Scientist: A tryptophan sits on one of the target's helices, in a site it shares with a phenylalanine and several arginines and lysines. The target is a restriction system protein from Lactobacillaceae with an Mrr-like N-terminal domain, and the design is a 90-residue minibinder.

Target sequence: MSGFAKMTTYKKEEFLEKEILNYLQKIHQPATRTQIAEYLVKNTDSIPNDSLKYVTSKKTGREYVPFMNRLSFAITSLRKAQLIDHPKRGTTVLTKLGQDINPDNEKYIHKLVMKGWAKL

Starting binder: MEEELKEIDELLEKAAKSKNKKEFKAYVKKVVAVFKKLGKKVSAEELEEVLIGRSAKARELLKNLNEEDLEILADGLDEVHSIIMEELDQ

Predicted structure:
């Protein structure tokens, strides 16, 4: 079982937050959720190659893509942390803080995420 | 919306104080039901934001629980989120 598949749900979200920032800092341009998902699955060894396949939920019988749920949680948390923004629906860009942050500083990113959510 | 969010927050507090896994699962099912009720009153975008925010807050509230209990909560919230994703993809 791959490293990402072994992670707990919250660790998956933290891992993806880091990898999203790495990607966006590398490309220096807007990206859609699909572009982010495809890049990460293709270029991240710990993420299984088949992560974008639909699976059937044991609880509901509905088909869904679990990776996309984790990605949506990570993207939304990064926006609450003010590290990314959505200038239009479906498009993600780095803020200035997101451009400047060290993606490896997981504790700091977590602090910003929790600060953003505390405003609810 | 505020009534449902207050109810969700109260249920999460009760889940944090639950004495066993059976009681914890029961509270998670109630949280899921309230989110589904809320989904009839708000847009999919609004529901997604409050769901993910409550997931983040619940992680902090429940950080002293074992990882298995945290995964039970996450699975329940993912059930709601899968419905949201279907609506957002239309």
């Amino acid at each position: 079982m791959s490293g990402f598949a072994k992670m707990t749900t919250y660790k998956k979200e933290e891992f993806l937050e880091k990898e999203i920032l790495n990607y966006l800092q590398k490309i220096h341009q807007p990206a859609t959720r699909t572009q982010i998902a495809e890049y990460l699955v293709k270029n991240t060894d710990s993420i299984p190659n088949d992560s974008l396949k639909y699976v059937t939920s044991k609880k509901t019988g509905r088909e869904y893509v679990p990776f996309m749920n984790r990605l949506s949680f990570a993207i939304t948390s990064l926006r609450k942390a003010q590290l990314i923004d959505h200038p239009k629906r479906g498009t993600t860009v780095l803020t200035k803080l997101g451009q400047d942050i060290n993606p490896d500083n997981e504790k700091y990113i977590h602090k910003l995420v929790m600060k953003g959510w505390a405003k609810l | 919306m505020e009534e449902e969010l207050k109810e969700i927050d109260e249920l999460l507090e009760k889940a944090a104080k639950s004495k066993n896994k059976k009681e914890f699962k029961a509270y998670v099912k109630k949280v899921v039901a309230v989110f589904k009720k809320l989904g009839k009153k708000v847009s999919a975008e609004e529901l997604e934001e409050v769901l993910i925010g409550r997931s983040a807050k619940a992680r902090e509230l429940l950080k002293n629980l074992n990882e298995e209990d945290l995964e039970i909560l996450a699975d329940g919230l993912d059930e709601v989120h899968s419905i949201i994703m279907e609506e957002l993809d239309q």

How do they meet?

Colleague: All structures and binding effects here come from prediction, with no laboratory measurement behind them. The binder uses its third and fourth helices. On the third, Ile52 rests against the target's Phe73, Thr76 and Trp117, while the fourth runs past the target's Thr9, Asn69 and Arg70. Each trial alters the best design so far, which we call the template.

Scientist: Does D75E, in the fourth helix, enhance binding to the target?

Colleague: No, predicted binding is essentially unaltered, and the template stays. The binder's Asp75 only grazes the target's Lys59, and glutamate does the same. The replacement keeps the charge, and its extra length finds no firmer contact.

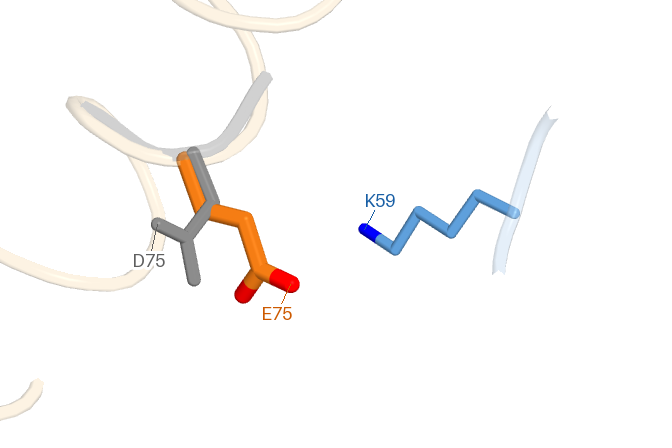
The D75E replacement near the target's Lys59, with the old side chain gray, the new one orange and target residues blue. Each close-up shows one of several predicted models, with close polar atoms joined by dashes; the text goes by what most predictions agree on, which may be fewer bonds.

Scientist: Is D78S, on the same helix, likely to gain or lose affinity?

Colleague: It is predicted to lose a great deal, so Asp78 stays. That binder residue forms a salt bridge with the target's Arg70. Serine is shorter and uncharged, and the variant cannot be placed reliably on the target. I infer that this charge pair helps hold the helix in position.

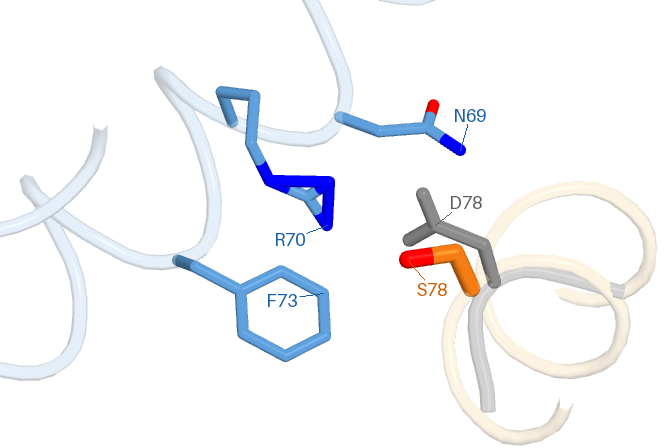
D78S laid onto the earlier design's pose, with the target's Asn69, Arg70 and Phe73.

Scientist: Can L65R, in the loop between those helices, out-bind the template?

Colleague: Yes, by a wide predicted margin, and it becomes the new template. Neither leucine nor arginine makes lasting contact with the target, so the contacts don't explain the gain. Arginine might suit the binder's own loop better, but that is conjecture.

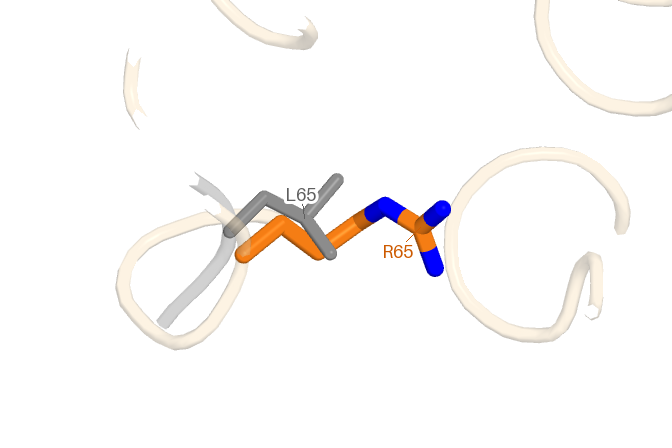
The L65R replacement, with no target residue close enough to be drawn.

Scientist: I was wondering whether I52V, in the third helix, makes this a weaker binder.

Colleague: Not weaker, just about equivalent in the prediction, so the template keeps Ile52. Valine is smaller by a carbon but still branched and nonpolar, and it meets the same target residues, Phe73, Thr76 and Trp117. Elsewhere the binder's Leu51 reaches Phe73, while its Ile83 leaves the target's Arg62. The patch seems to tolerate a little less bulk.

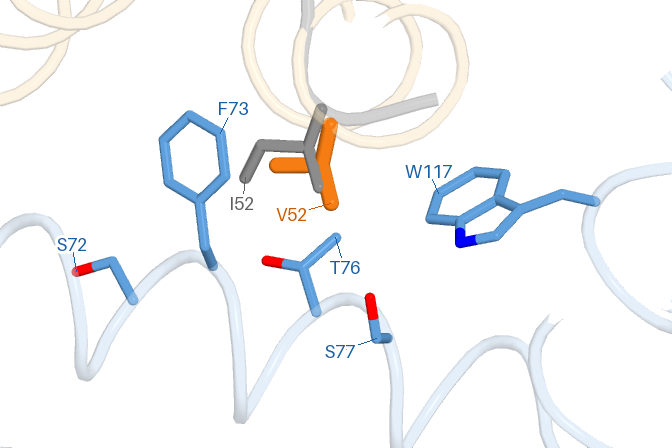
The I52V replacement beside the target's Ser72, Phe73, Thr76, Ser77 and Trp117.

Scientist: How should E48A, a turn earlier on that helix, rank against the template?

Colleague: Below it in predicted binding, so it is dropped. In the template, the binder's Glu48 forms a salt bridge with the target's Arg33. Alanine has neither the charge nor the reach and makes no persistent contact. The binder's Glu49 settles against the target's Lys80, but that apparently doesn't make up the loss.

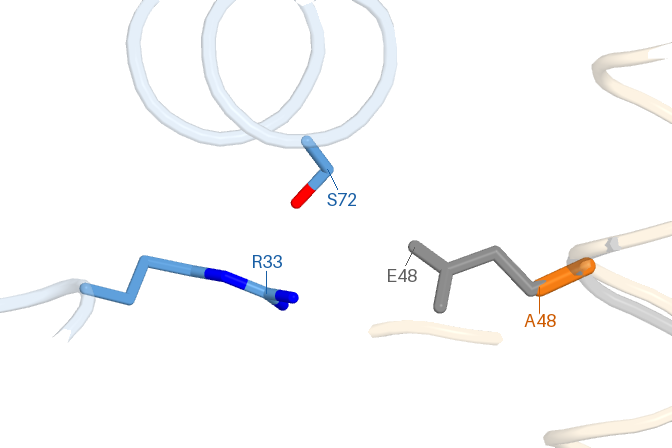
The E48A replacement with the target's Arg33 and Ser72.

Scientist: Describe how H81M, in the fourth helix, binds compared with the template.

Colleague: It is expected to bind more weakly, and His81 stays. That binder histidine lies against the target's Asn69 and Phe73 and hydrogen-bonds to Asn69. Methionine keeps both neighbours and adds the target's Ser72, but the hydrogen bond goes. The binder's Leu51 also gains contact with Phe73, and its Ile83 loses the target's Arg62. Extra nonpolar contact seems a poor trade for a polar partner to the asparagine.

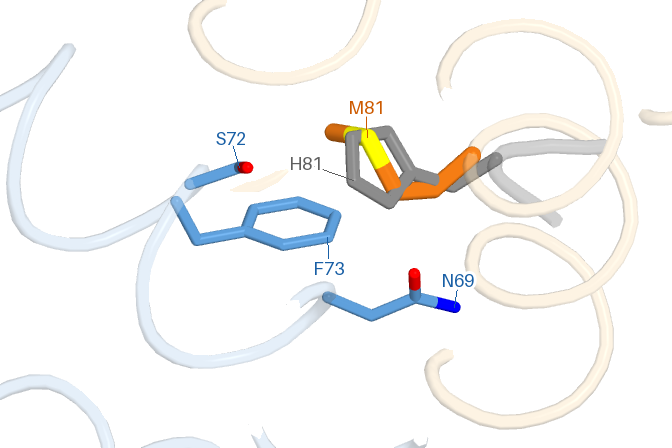
The H81M replacement with the target's Asn69, Ser72 and Phe73.

Scientist: Back in the third helix, does E48M enhance binding?

Colleague: No, it sharply reduces predicted binding and is discarded. Methionine has roughly glutamate's length, yet it only brushes the target's Ser72, and the bridge to Arg33 is gone. New contacts from the binder's Asp78 to the target's Asn69, and from its His81 to Ser72, don't rescue it. Together with the alanine result, this suggests that position 48 needs the charge.

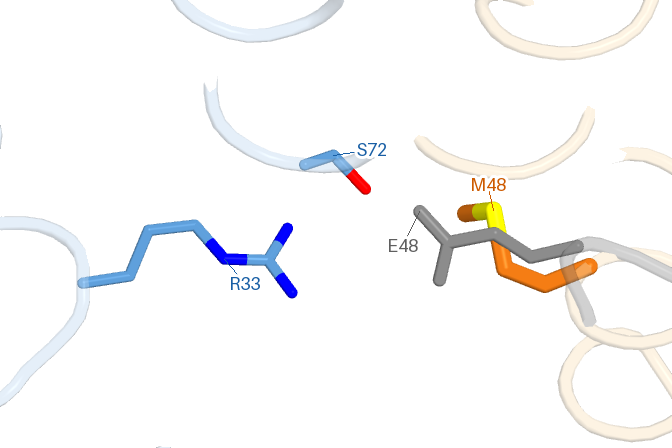
The E48M replacement with the target's Arg33 and Ser72.

Scientist: Would I52Y be likely to gain or lose affinity?

Colleague: Likely to lose it, heavily, so the template is unchanged. Tyrosine keeps isoleucine's contacts with the target's Phe73, Thr76 and Trp117 and extends to Ser72. The binder's Leu51 also reaches Phe73, but its Glu49 comes away from Trp117. Since valine is tolerated, the large ring and its hydroxyl probably crowd a spot suited to a compact side chain.

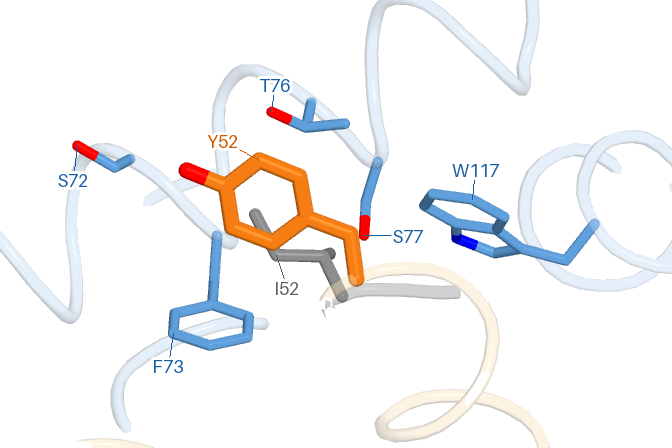
The I52Y replacement beside the target's Ser72, Phe73, Thr76, Ser77 and Trp117.

Scientist: Can E86Y, near the end of the fourth helix, out-bind the template?

Colleague: No, it falls far short in the prediction, and we keep Glu86. That binder glutamate forms a salt bridge with Arg62 on a target strand. With tyrosine there is no dependable bound arrangement to inspect, so either the lost charge or the added bulk could be responsible.

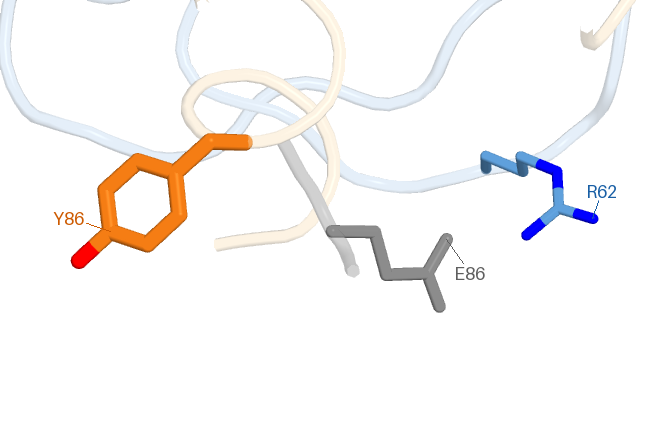
E86Y laid onto the earlier design's pose, with the target's Arg62.

Scientist: Might E49D, in the third helix, make the binder weaker?

Colleague: Yes, much weaker as modelled, so Glu49 stays. That binder residue pairs with the target's Arg79 and Lys80 while lying against Trp117. Aspartate keeps the salt bridges but loses the tryptophan, and the binder's Glu71 loses its close fit against the target's Thr9. Charge alone appears insufficient: glutamate's extra methylene probably lets it serve the basic residues and the ring together.

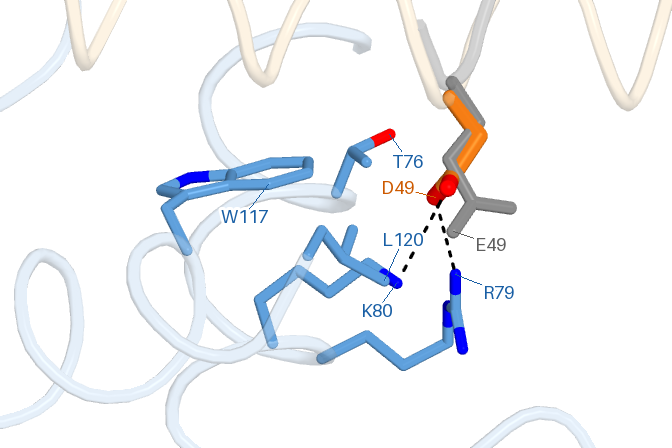
The E49D replacement with the target's Thr76, Arg79, Lys80, Trp117 and Leu120.

Scientist: Where does E48A combined with M85Q rank against the template?

Colleague: Far below it by prediction, and neither is kept. In the template, the binder's Glu48 pairs with the target's Arg33, and Met85, in the fourth helix, lightly touches the target's Met68, Asn69 and Ser72. The variant has no trustworthy placement. E48A alone costs less, so the polar glutamine may add to the damage, though we have no result for M85Q by itself.

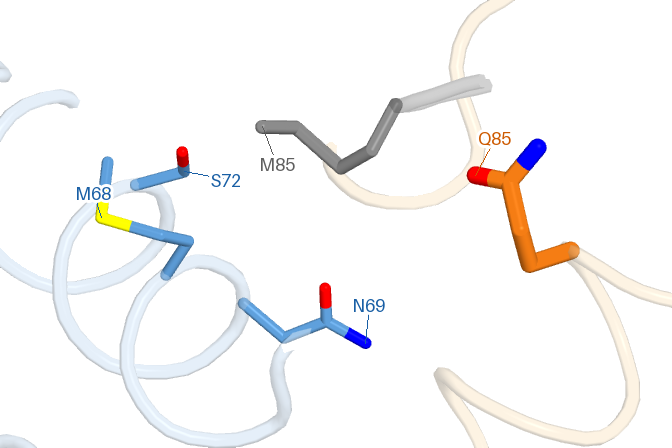
M85Q laid onto the earlier design's pose, with the target's Met68, Asn69 and Ser72.

Scientist: How does I83E, also in the fourth helix, bind compared with the template?

Colleague: More tightly, the prediction says, and it joins L65R in the new template. The binder's Ile83 leans on the target's Arg62, whereas glutamate holds no regular contact, so a new salt bridge isn't the explanation. Meanwhile the binder's Met85 settles against the target's Met68 and Asn69. The helix may seat a little differently, and another acid may suit this basic surface from a distance.

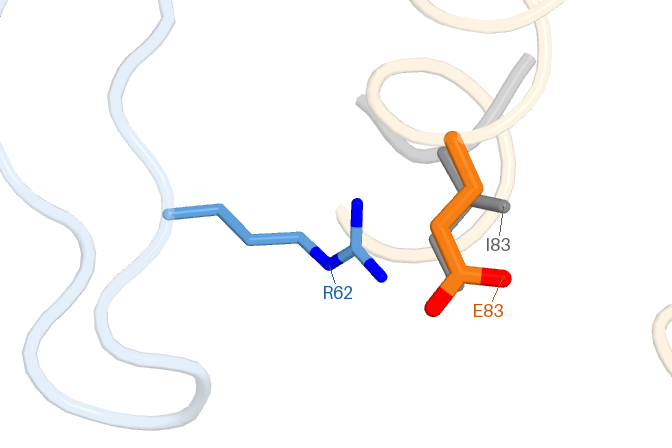
The I83E replacement with the target's Arg62.

Scientist: On this new template, does H81M enhance binding?

Colleague: No, it again reduces predicted binding, and histidine remains. As before, methionine touches the target's Asn69, Ser72 and Phe73 but gives up the hydrogen bond to Asn69. This time the binder's Met85 also loses its hold on Met68 and Asn69. The same outcome on both templates strengthens the case for that hydrogen bond.

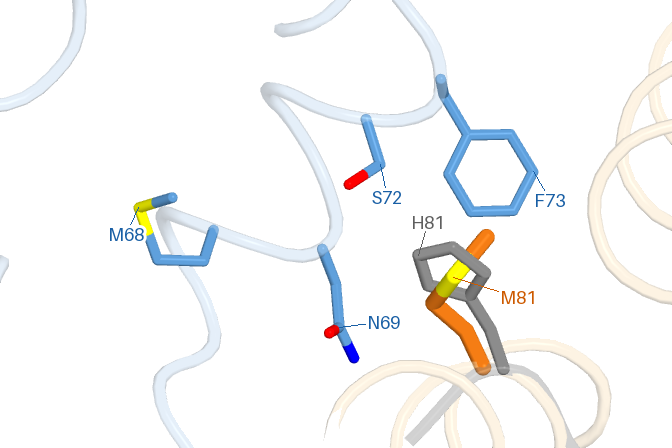
The H81M replacement with the target's Met68, Asn69, Ser72 and Phe73.

Scientist: Are S55G and R59H together, in the third helix, likely to gain or lose affinity?

Colleague: They are predicted to lose a lot, and both are dropped. The binder's Ser55 hydrogen-bonds to the target's Tyr10 and touches Phe73; glycine keeps none of that and can loosen a helix. The binder's Arg59 lies along Tyr10 and pairs with the target's Glu14, while histidine retains only the tyrosine contact. The binder's Leu70 also leaves Tyr10, though its Glu86 gains a close contact with the target's Arg62. The region around Tyr10 seems to lose its grip, but we can't divide the blame between the replacements.

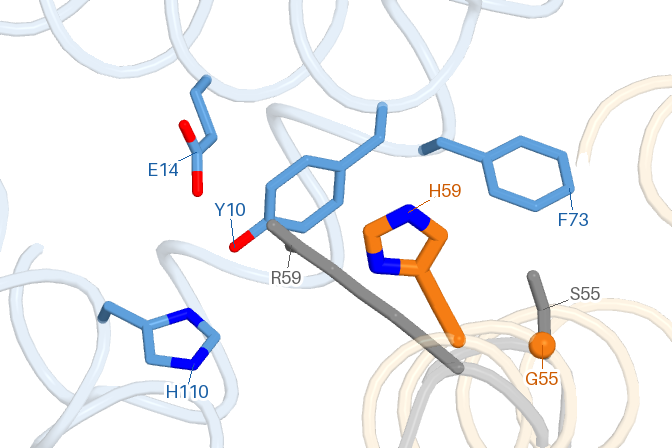
The S55G and R59H replacements with the target's Tyr10, Glu14, Phe73 and His110.

Scientist: Can D78E out-bind the template?

Colleague: No, the prediction is about a tie, so Asp78 stays. Glutamate preserves the bridge to the target's Arg70 and trades contact with Asn69 for contact and a hydrogen bond with Tyr64. The binder's Ala56 gains the target's Met114, but its Glu48, Leu70 and Ser82 lose their respective links to Arg33, Tyr10 and Asn69. These shifts seem to cancel. Set beside the serine result, this suggests that charge matters more than length at position 78.

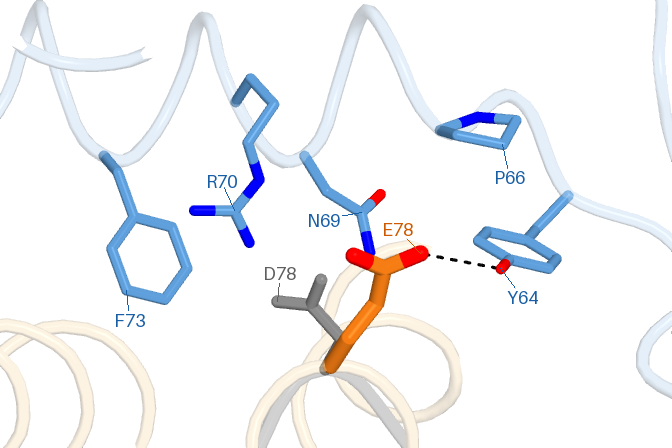
The D78E replacement with the target's Tyr64, Pro66, Asn69, Arg70 and Phe73.

Scientist: Does I52V paired with L70F, in the fourth helix, make a weaker binder?

Colleague: Not weaker; it is predicted to be stronger, in fact, and both enter the template. Val52 keeps isoleucine's contacts with the target's Phe73, Thr76 and Trp117. The binder's Leu70 touches the target's Tyr10, whereas phenylalanine lies against Thr9. The binder's Glu48 gains a hydrogen bond to Thr76, and its Glu87 gains a backbone hydrogen bond with the target's Arg89. The binder's Ser55 loses its hydrogen bonds to Tyr10 and its Arg59 loses the bridge to Glu14, so those links appear dispensable here. I52V alone is neutral on an earlier template, but L70F is never tried alone, so the credit belongs to the pair.

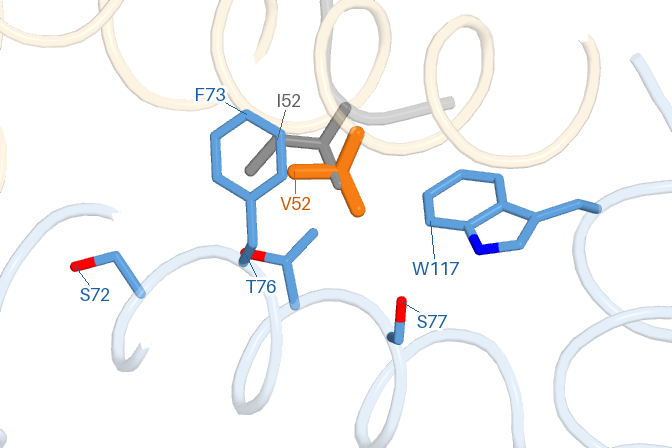
The I52V replacement beside the target's Ser72, Phe73, Thr76, Ser77 and Trp117.

Scientist: Which design is best overall?

Colleague: That one, carrying I52V, L65R, L70F and I83E. It is predicted to bind far better than the starting design, with a confidently modelled interface.

Final binder: MEEELKEIDELLEKAAKSKNKKEFKAYVKKVVAVFKKLGKKVSAEELEEVLVGRSAKARELLKNRNEEDFEILADGLDEVHSEIMEELDQ

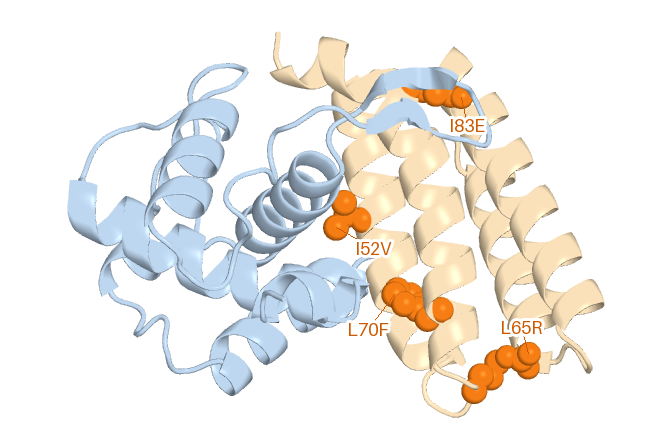
The whole final complex, with the target pale blue, the binder pale orange and side chains that differ from the start as orange spheres.

Scientist: So what does this target want from a binder?

Colleague: The predictions favor a compact nonpolar side chain, valine or isoleucine, at binder position 52, against the target's Phe73, Thr76 and Trp117. Around it they favor acids facing basic target residues: Glu48 for Arg33, a full-length Glu49 for Lys80 and Trp117, and either acid at 78 for Arg70. Histidine suits 81, where it can hydrogen-bond to the target's Asn69. They also favor arginine at 65 and glutamate at 83, though neither holds a direct contact, and phenylalanine at 70 alongside Val52.

They weigh against uncharged replacements at 48 or 78, a shorter acid at 49, tyrosine at 52 or 86, methionine at 81, and changing Ser55 and Arg59 together to glycine and histidine. Across this site, touching more of the target appears to matter less than matching each side chain's charge and size to its neighbours.